Fitting a minibinder to the acetylase RimI

How can one small protein satisfy a surface where oily side chains lie among both positive and negative charges? That is the problem posed by this site on the ribosomal protein S18 acetylase RimI from Paenibacillus. All structures and outcomes here come from computed models of the interface, not from measurements.

The target sequence is: MIRKRVPSMDDTVIYRLINQEIVPFSKKYKNHSSISFSSIQQRLLRNTTFVYAKGNRSPLGFISIFIKNRILLVDMLAVNSRFQGRGLGKQLMLEAEQFGLKKKCRTARLFVDDSNPKAIGFYEALGYSSTRYVTELGCYLMDKSLLPV

The starting 78-residue minibinder is: MTREERLKALGEEVYETYARSGDPEKAFALFQEFISSMGREEADELMKAALRVLKSEGFPPNELVYHLLNKGVPVEAK

The predicted pose of the binder on its target:
Amino acid sequence: MIRKRVPSMDDTVIYRLINQEIVPFSKKYKNHSSISFSSIQQRLLRNTTFVYAKGNRSPLGFISIFIKNRILLVDMLAVNSRFQGRGLGKQLMLEAEQFGLKKKCRTARLFVDDSNPKAIGFYEALGYSSTRYVTELGCYLMDKSLLPV
Amino acid sequence: MTREERLKALGEEVYETYARSGDPEKAFALFQEFISSMGREEADELMKAALRVLKSEGFPPNELVYHLLNKGVPVEAK
């Protein structure tokens, strides 16, 4: 069910998921500019991206990550709202964390908007905890150790 | 021009470099060039101004945010 992104098959659906499931929490202040498809493709090109798809069907969700200094950074995670609550987000996170472990990452890290308590609770249930509040962004930085204590 | 207005303008240039190139490392290199002539307090203020510009755009490039937080916060210095 989880596989690496194939741009020609997946990018239109990933773009839709970003606009439907991520951007509404990011547009809290003021933002009238649409996010271009090409800018999303450039961002995905810099990342490693996994999709959740049933067989050859369109993705139901995706996770996009990058690695810096042995830290796995979760850039974007989205699941189609009609399929939320079925553990898809958890499976995508576990896939990304396994990838980070194989790349010798010691920590997984993400940003989450302070106005998104559902996402905060989701990450806490997966073992993430807030390490910093970034006032200028209105977000928490949350970490999880990938290595055994 | 006030210091605040100048720092906001520099933060806007960092964002515009990202927006034009699609490359957060180019934008961060420009940020590093700006802070090379600044004291610690002013560099921190520029980092904050750049983060505010990124937030106002509504979908911040997290790779650039990562760089700004790690390099513009001198408290992690040895």
């Amino acid at each position: 069910m989880i596989r690496k992104r194939v741009p020609s098959m997946d990018d239109t659906v990933i773009y839709r998921l970003i606009n439907q499931e991520i951007v509404p929490f990011s547009k809290k202040y003021k933002n009238h500019s649409s996010i271009s498809f090409s800018s999303i493709q450039q961002r995905l090109l810099r990342n490693t991206t996994f999709v959740y798809a049933k067989g050859n069907r369109s993705p139901l969700g995706f996770i996009s990550i990058f690695i810096k200094n042995r830290i796995l950074l979760v850039d974007m995670l989205a699941v189609n709202s009609r399929f939320q609550g079925r553990g898809l987000g958890k499976q995508l996170m576990l896939e990304a964390e396994q990838f980070g472990l194989k790349k010798k990452c010691r920590t997984a890290r993400l940003f989450v908007d302070d106005s998104n308590p559902k996402a905060i609770g989701f990450y806490e249930a997966l073992g993430y905890s807030s390490t910093r509040y970034v006032t200028e962004l209105g977000c928490y930085l949350m970490d999880k150790s990938l290595l055994p204590v | 021009m006030t210091r605040e207005e100048r720092l906001k303008a520099l933060g806007e240039e960092v964002y515009e470099t990202y927006a034009r190139s699609g490359d957060p490392e180019k934008a961060f290199a420009l940020f590093q060039e700006f802070i090379s002539s600044m004291g610690r307090e002013e560099a921190d203020e520029l980092m904050k101004a750049a983060l505010r510009v990124l937030k106002s755009e509504g979908f911040p490039p997290n790779e650039l945010v990562y760089h700004l937080l790690n390099k513009g916060v001198p408290v992690e210095a040895k």

Each candidate mutates the current lead, initially this starting binder, and its mutations are carried forward only if it ranks better.

Does V65A push predicted affinity up or down? Neither, it seems. In binder helix 4, valine touches the target's F111 and L137, while alanine keeps only F111. Binder Y66 also loses its hydrogen bond to target N69, without evident cost.

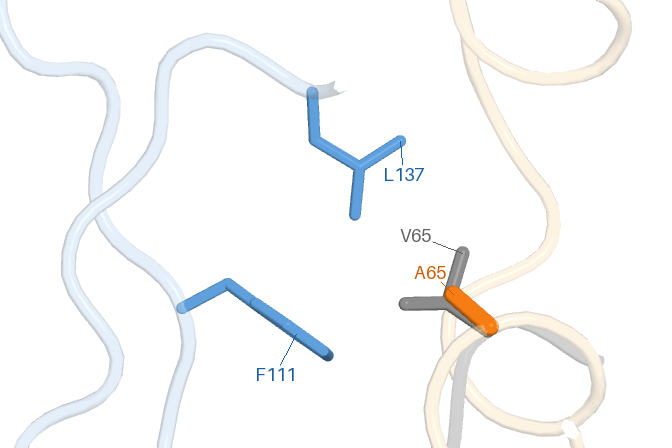
V65A beside target F111 and L137, with the old side chain gray, the new one orange and target residues blue. Throughout, dashed lines are the polar contacts of just the one model drawn; some don't hold up in repeat predictions, and the text doesn't count them.

Should S21T count as a downgrade from the current lead? Yes, a predicted downgrade. Neither side chain at this helix 1 position makes steady target contact. Binder E63 loses its salt bridge to target K68, so the cost may be indirect.

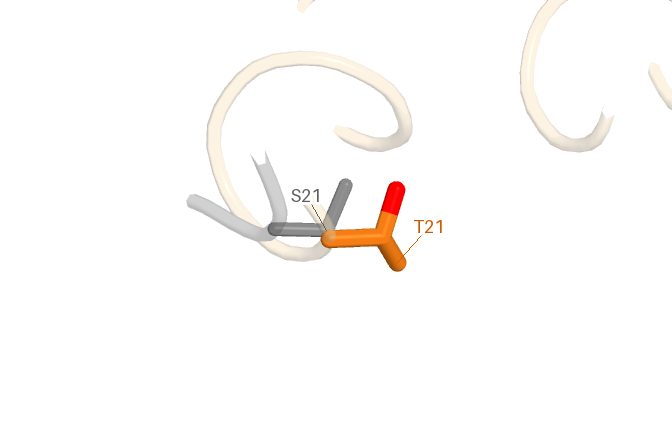
S21T, with no target residue near enough to draw.

Would the binder hold on more firmly with E63K? No, far less firmly in the model. The helix 4 glutamate forms salt bridges with target R46 and K68. Lysine still touches target F66 and bonds to the backbone of R46, but probably suffers from placing positive charge beside two positive partners.

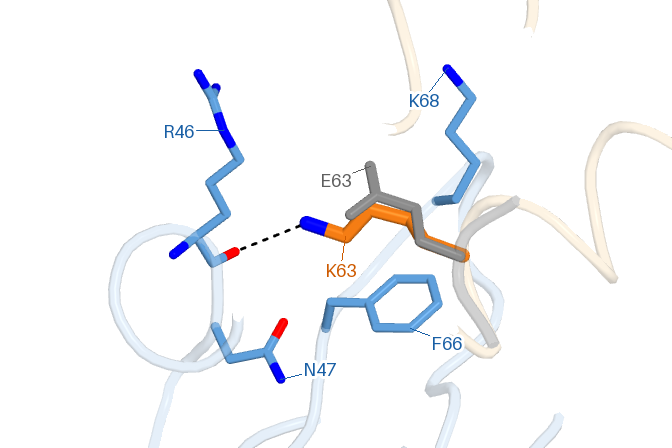
E63K among target R46, N47, F66 and K68.

What is the expected effect of N62K on binding? It should enhance it, and this candidate becomes the current lead. The helix 4 asparagine hydrogen-bonds to target D75 and touches F111. Lysine gives up those bonds and lies against target F66, D75 and F111. Packing by its long carbon chain may outweigh the nearby like charge of target R43.

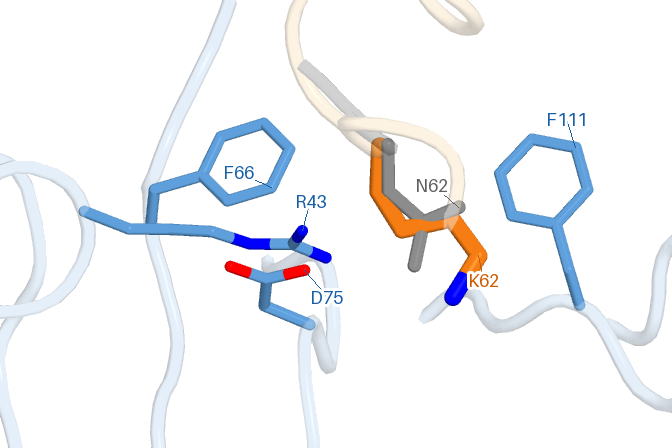
N62K with target R43, F66, D75 and F111.

Do E57K and P60L together move predicted affinity up or down? Up, and both join N62K in the current lead. Position 57 in helix 3 only grazes the target before and after. In the following loop, leucine keeps proline's backbone hydrogen bond to target R43 and adds contact with L137. Binder K62 also gains a bond to the target's D75 backbone and escapes R43. The added nonpolar contact plausibly helps, though neither mutation is tested alone.

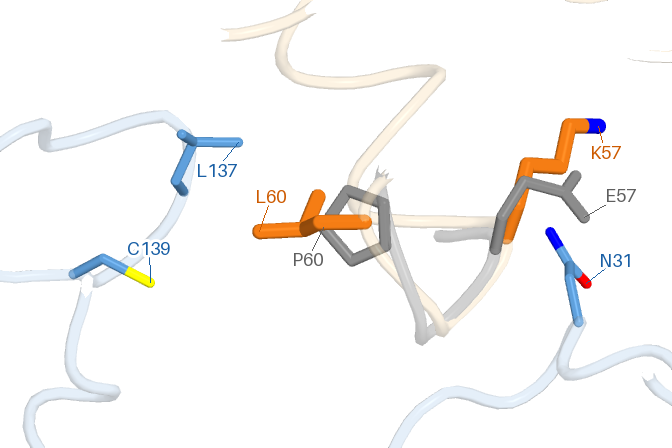
P60L and E57K with target N31, L137 and C139.

Is V65A with V73E a step down? No, it is predicted to be a lateral move. Alanine only brushes target F111, where valine rested, and binder loop position 73 has no steady partner either way.

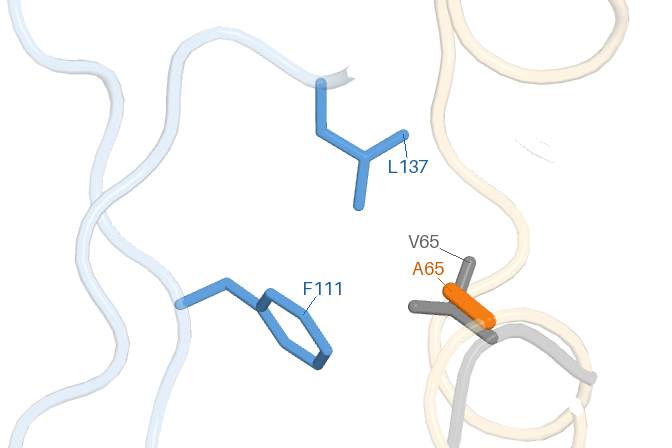
V65A near target F111 and L137.

Would L46F with Y66Q give a firmer hold? No, a much weaker one is predicted. Position 46 in helix 3 makes no steady target contact. The helix 4 tyrosine, however, lies against target K68 and L73 and bonds to N69, whereas glutamine scarcely reaches L73 and R109. Binder E63 also loses its bridge to K68. Removing the ring is a likely cause, but L46F could contribute.

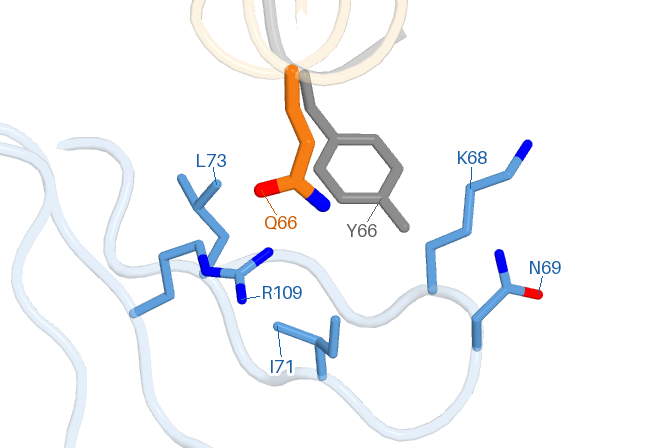
Y66Q with target K68, N69, I71, L73 and R109.

What should K78Q do to binding? No effect is expected. The binder's last residue has no lasting target contact as either lysine or glutamine.

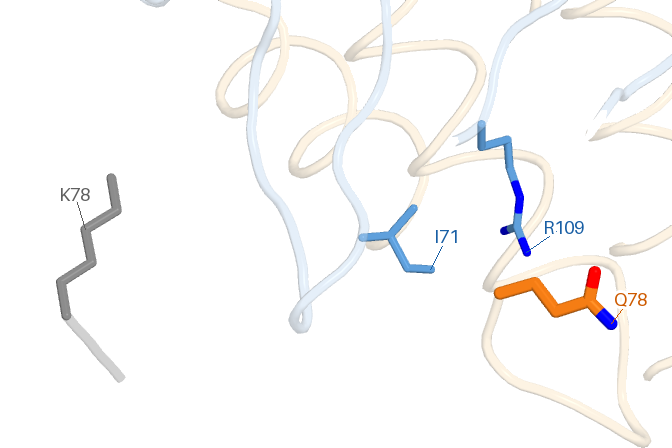
K78Q near target I71 and R109, with the old binder laid onto the new pose.

Do E25D and V65A raise or lower computed affinity? Apparently neither. In helix 2, aspartate bridges to target R46 and K68, where the current lead's glutamate reaches only K68. Alanine again loosens contact with target F111, and binder Y66 trades target K68 and N69 for R109 and F111. New contacts need not add up to a gain.

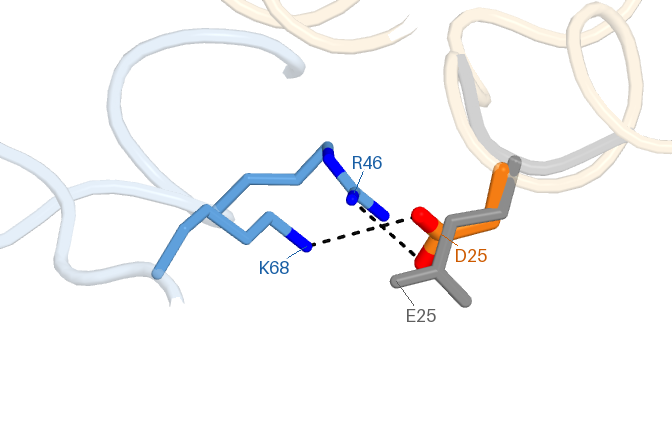
E25D with target R46 and K68.

Should L51Y be considered a downgrade? Yes, a large one by prediction. The helix 3 leucine sits against target E136 and L137, and tyrosine reaches V134 as well. Yet binder K55, Y66 and H67 each lose a contact, suggesting that the bulkier ring disturbs the wider fit.

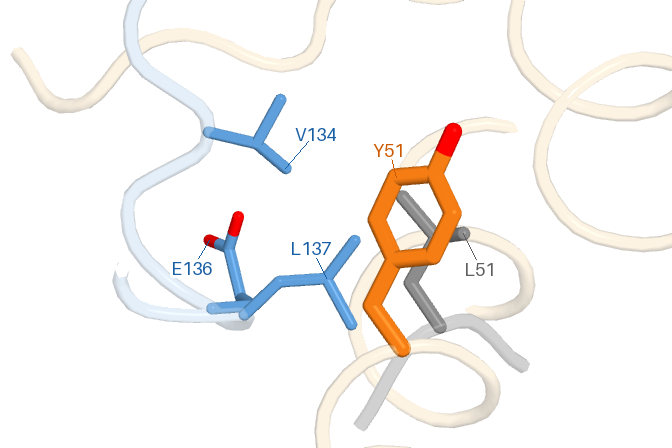
L51Y with target V134, E136 and L137.

Would F59M tighten the modelled grip? No, it stays about as firm. This loop phenylalanine nestles among target I18, I22, I35, I40, R43 and M76. Methionine loses I40 and R43 but keeps the rest, so a flexible, oily side chain seems adequate for this largely hydrophobic pocket.

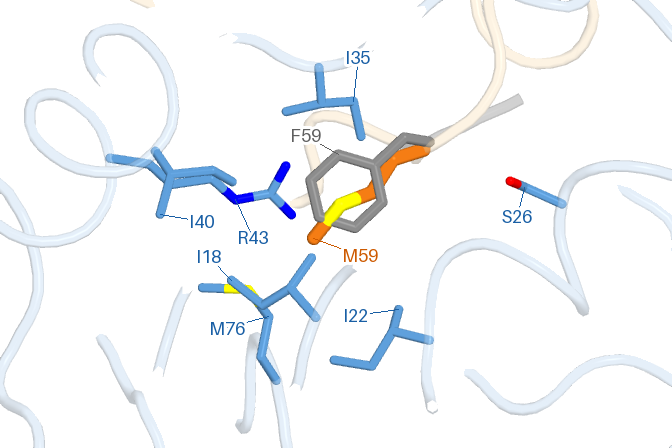
F59M among target I18, I22, S26, I35, I40, R43 and M76.

How are F59K and P61Y expected to affect binding? They should diminish it greatly. Before these loop mutations, phenylalanine fills the pocket and proline grazes target R43. Afterward, the binder cannot be placed reliably, so its contacts are unknown. Burying a charge among oily residues is a plausible penalty, although the tyrosine may share the blame.

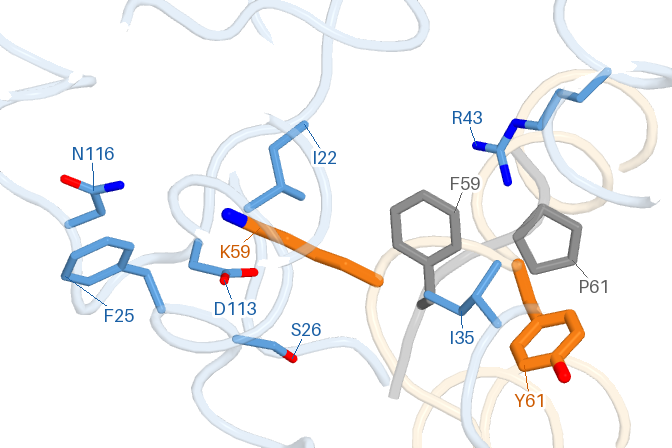
F59K and P61Y with target I22, F25, S26, I35, R43, D113 and N116.

Which way do V73E and P74K send predicted affinity? Neither way, it seems. These binder loop positions have no steady target contact, and the new charges find none.

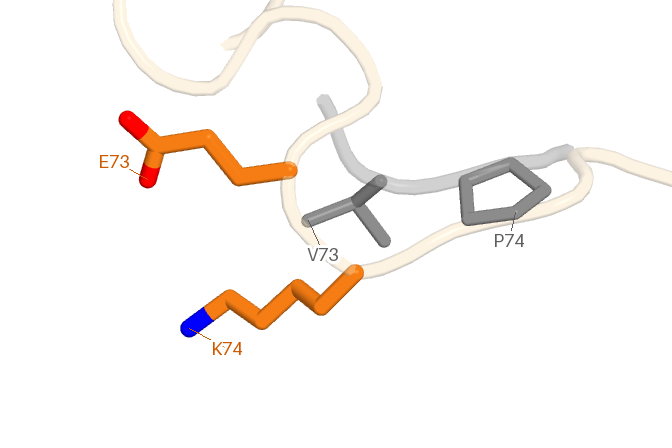
V73E and P74K, with no target residue close enough to show.

Is K55R with L69F a step down from the current lead? Yes, the model ranks it lower. In helix 3, arginine keeps lysine's contacts with target Y29 and L137 and adds a salt bridge to D113. In helix 4, phenylalanine retains leucine's contact with target V134 but exchanges F111 for R132 and L141. Leaving F111 may outweigh the gains, but the two mutations cannot be judged separately.

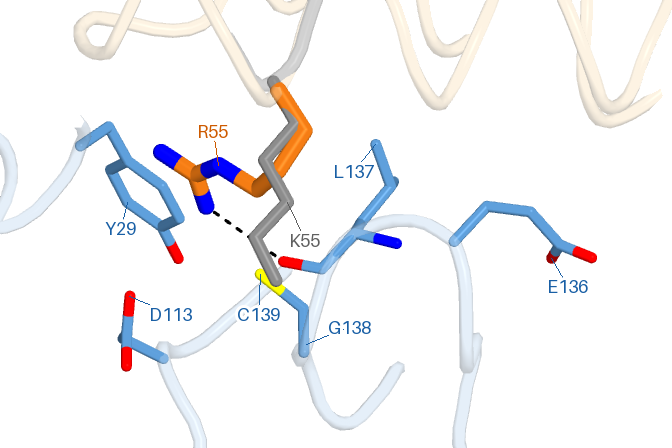
K55R with target Y29, D113, E136, L137, G138 and C139.

Would S21T make the current lead hold more firmly? No, the predicted hold is about the same. Serine and threonine both merely skim target Q42. This mutation hurt the starting binder, so its effect seems to depend on the surrounding design.

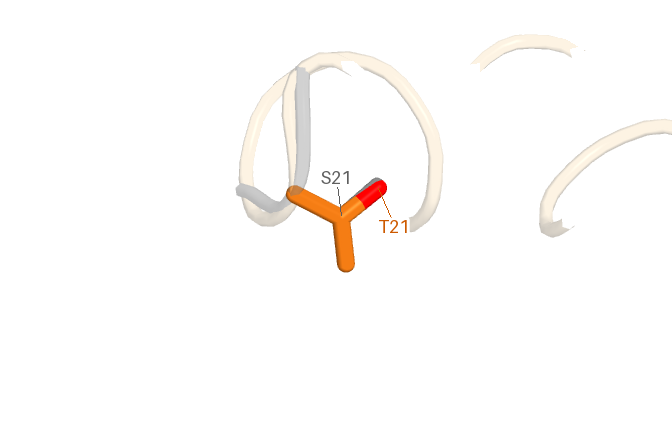
S21T, with no target residue within drawing distance.

What is expected of V65A alone in the current lead? No effect on binding. Contact with target F111 fades and binder Y66 loses target K68 and N69, yet alanine is again tolerated.

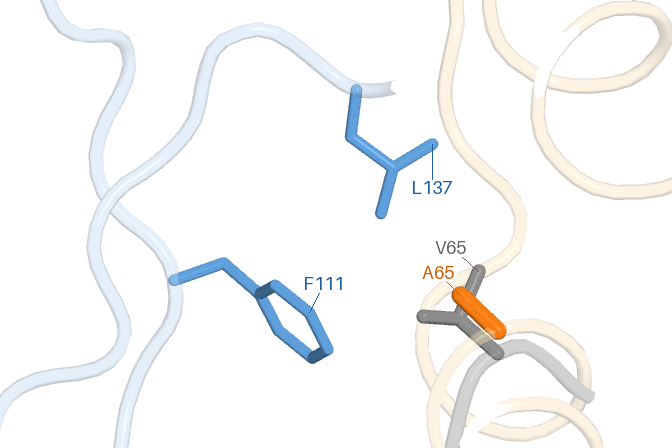
V65A alongside target F111 and L137.

Does E25M shift computed affinity up or down? Neither, as far as the model shows. Methionine gives up the salt bridge to target K68 and only brushes it and R46. Binder E63 still pairs with both, which may make the charge at position 25 dispensable.

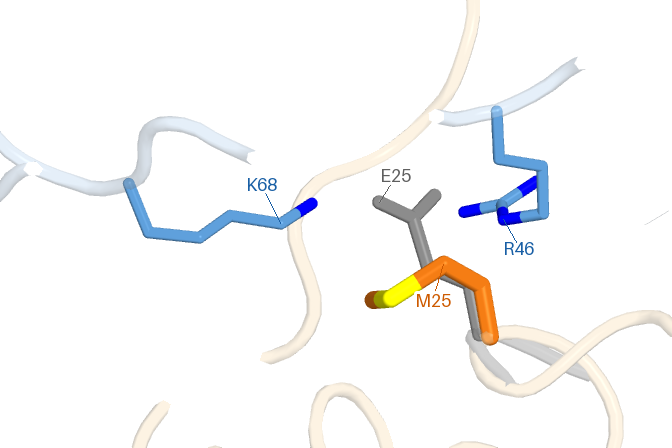
E25M near target R46 and K68.

Does L60Q amount to a downgrade? Yes, a predicted one. Glutamine preserves the loop's backbone bond to target R43 but loses contact with L137, and binder K62 loses its bond to the target's D75 backbone. This supports a role for leucine's nonpolar side chain.

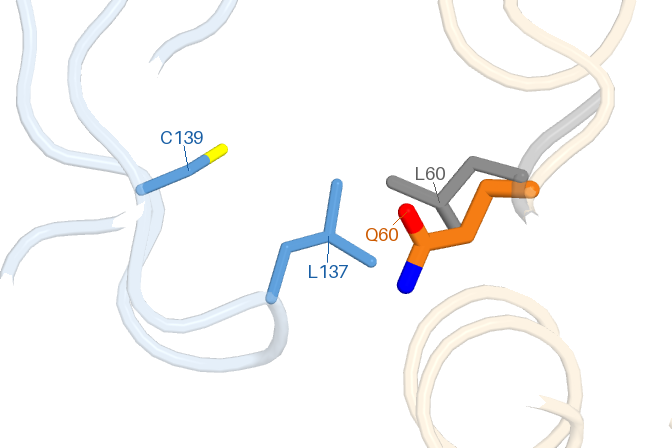
L60Q with target L137 and C139.

The best design overall carries E57K, P60L and N62K. It ranks above the start, with a confidently predicted interface.

Its sequence is: MTREERLKALGEEVYETYARSGDPEKAFALFQEFISSMGREEADELMKAALRVLKSKGFLPKELVYHLLNKGVPVEAK

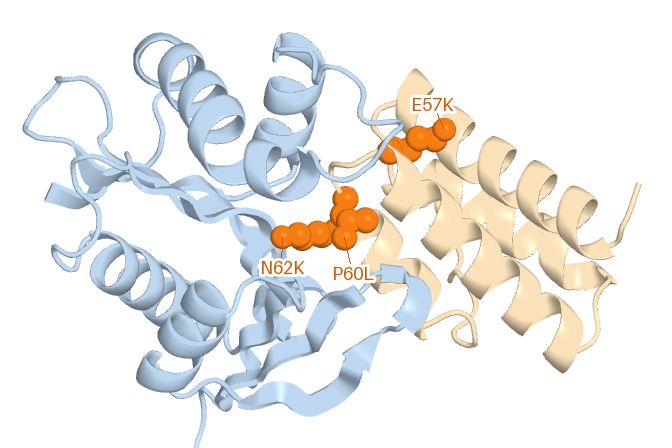
The final complex, with the target pale blue, the binder pale orange and side chains that differ from the start as orange spheres.

What, then, does this target want? The predictions favor a large nonpolar residue at binder position 59, phenylalanine or methionine, for the pocket around target I18, I22, I35 and M76, and glutamate at binder 63 for target R46 and K68. They also favor leucines at binder 51 and 60 against target L137, and lysine at binder 62 along target D75 and F111. Binder Y66 and L69 look worth keeping, though that evidence comes from paired mutations, while positions 25, 65, 73, 74 and 78 tolerate the changes tried.

The predictions argue against positive charge at binder position 63 and probably at 59, a bulky ring at 51, and a polar replacement for leucine at 60.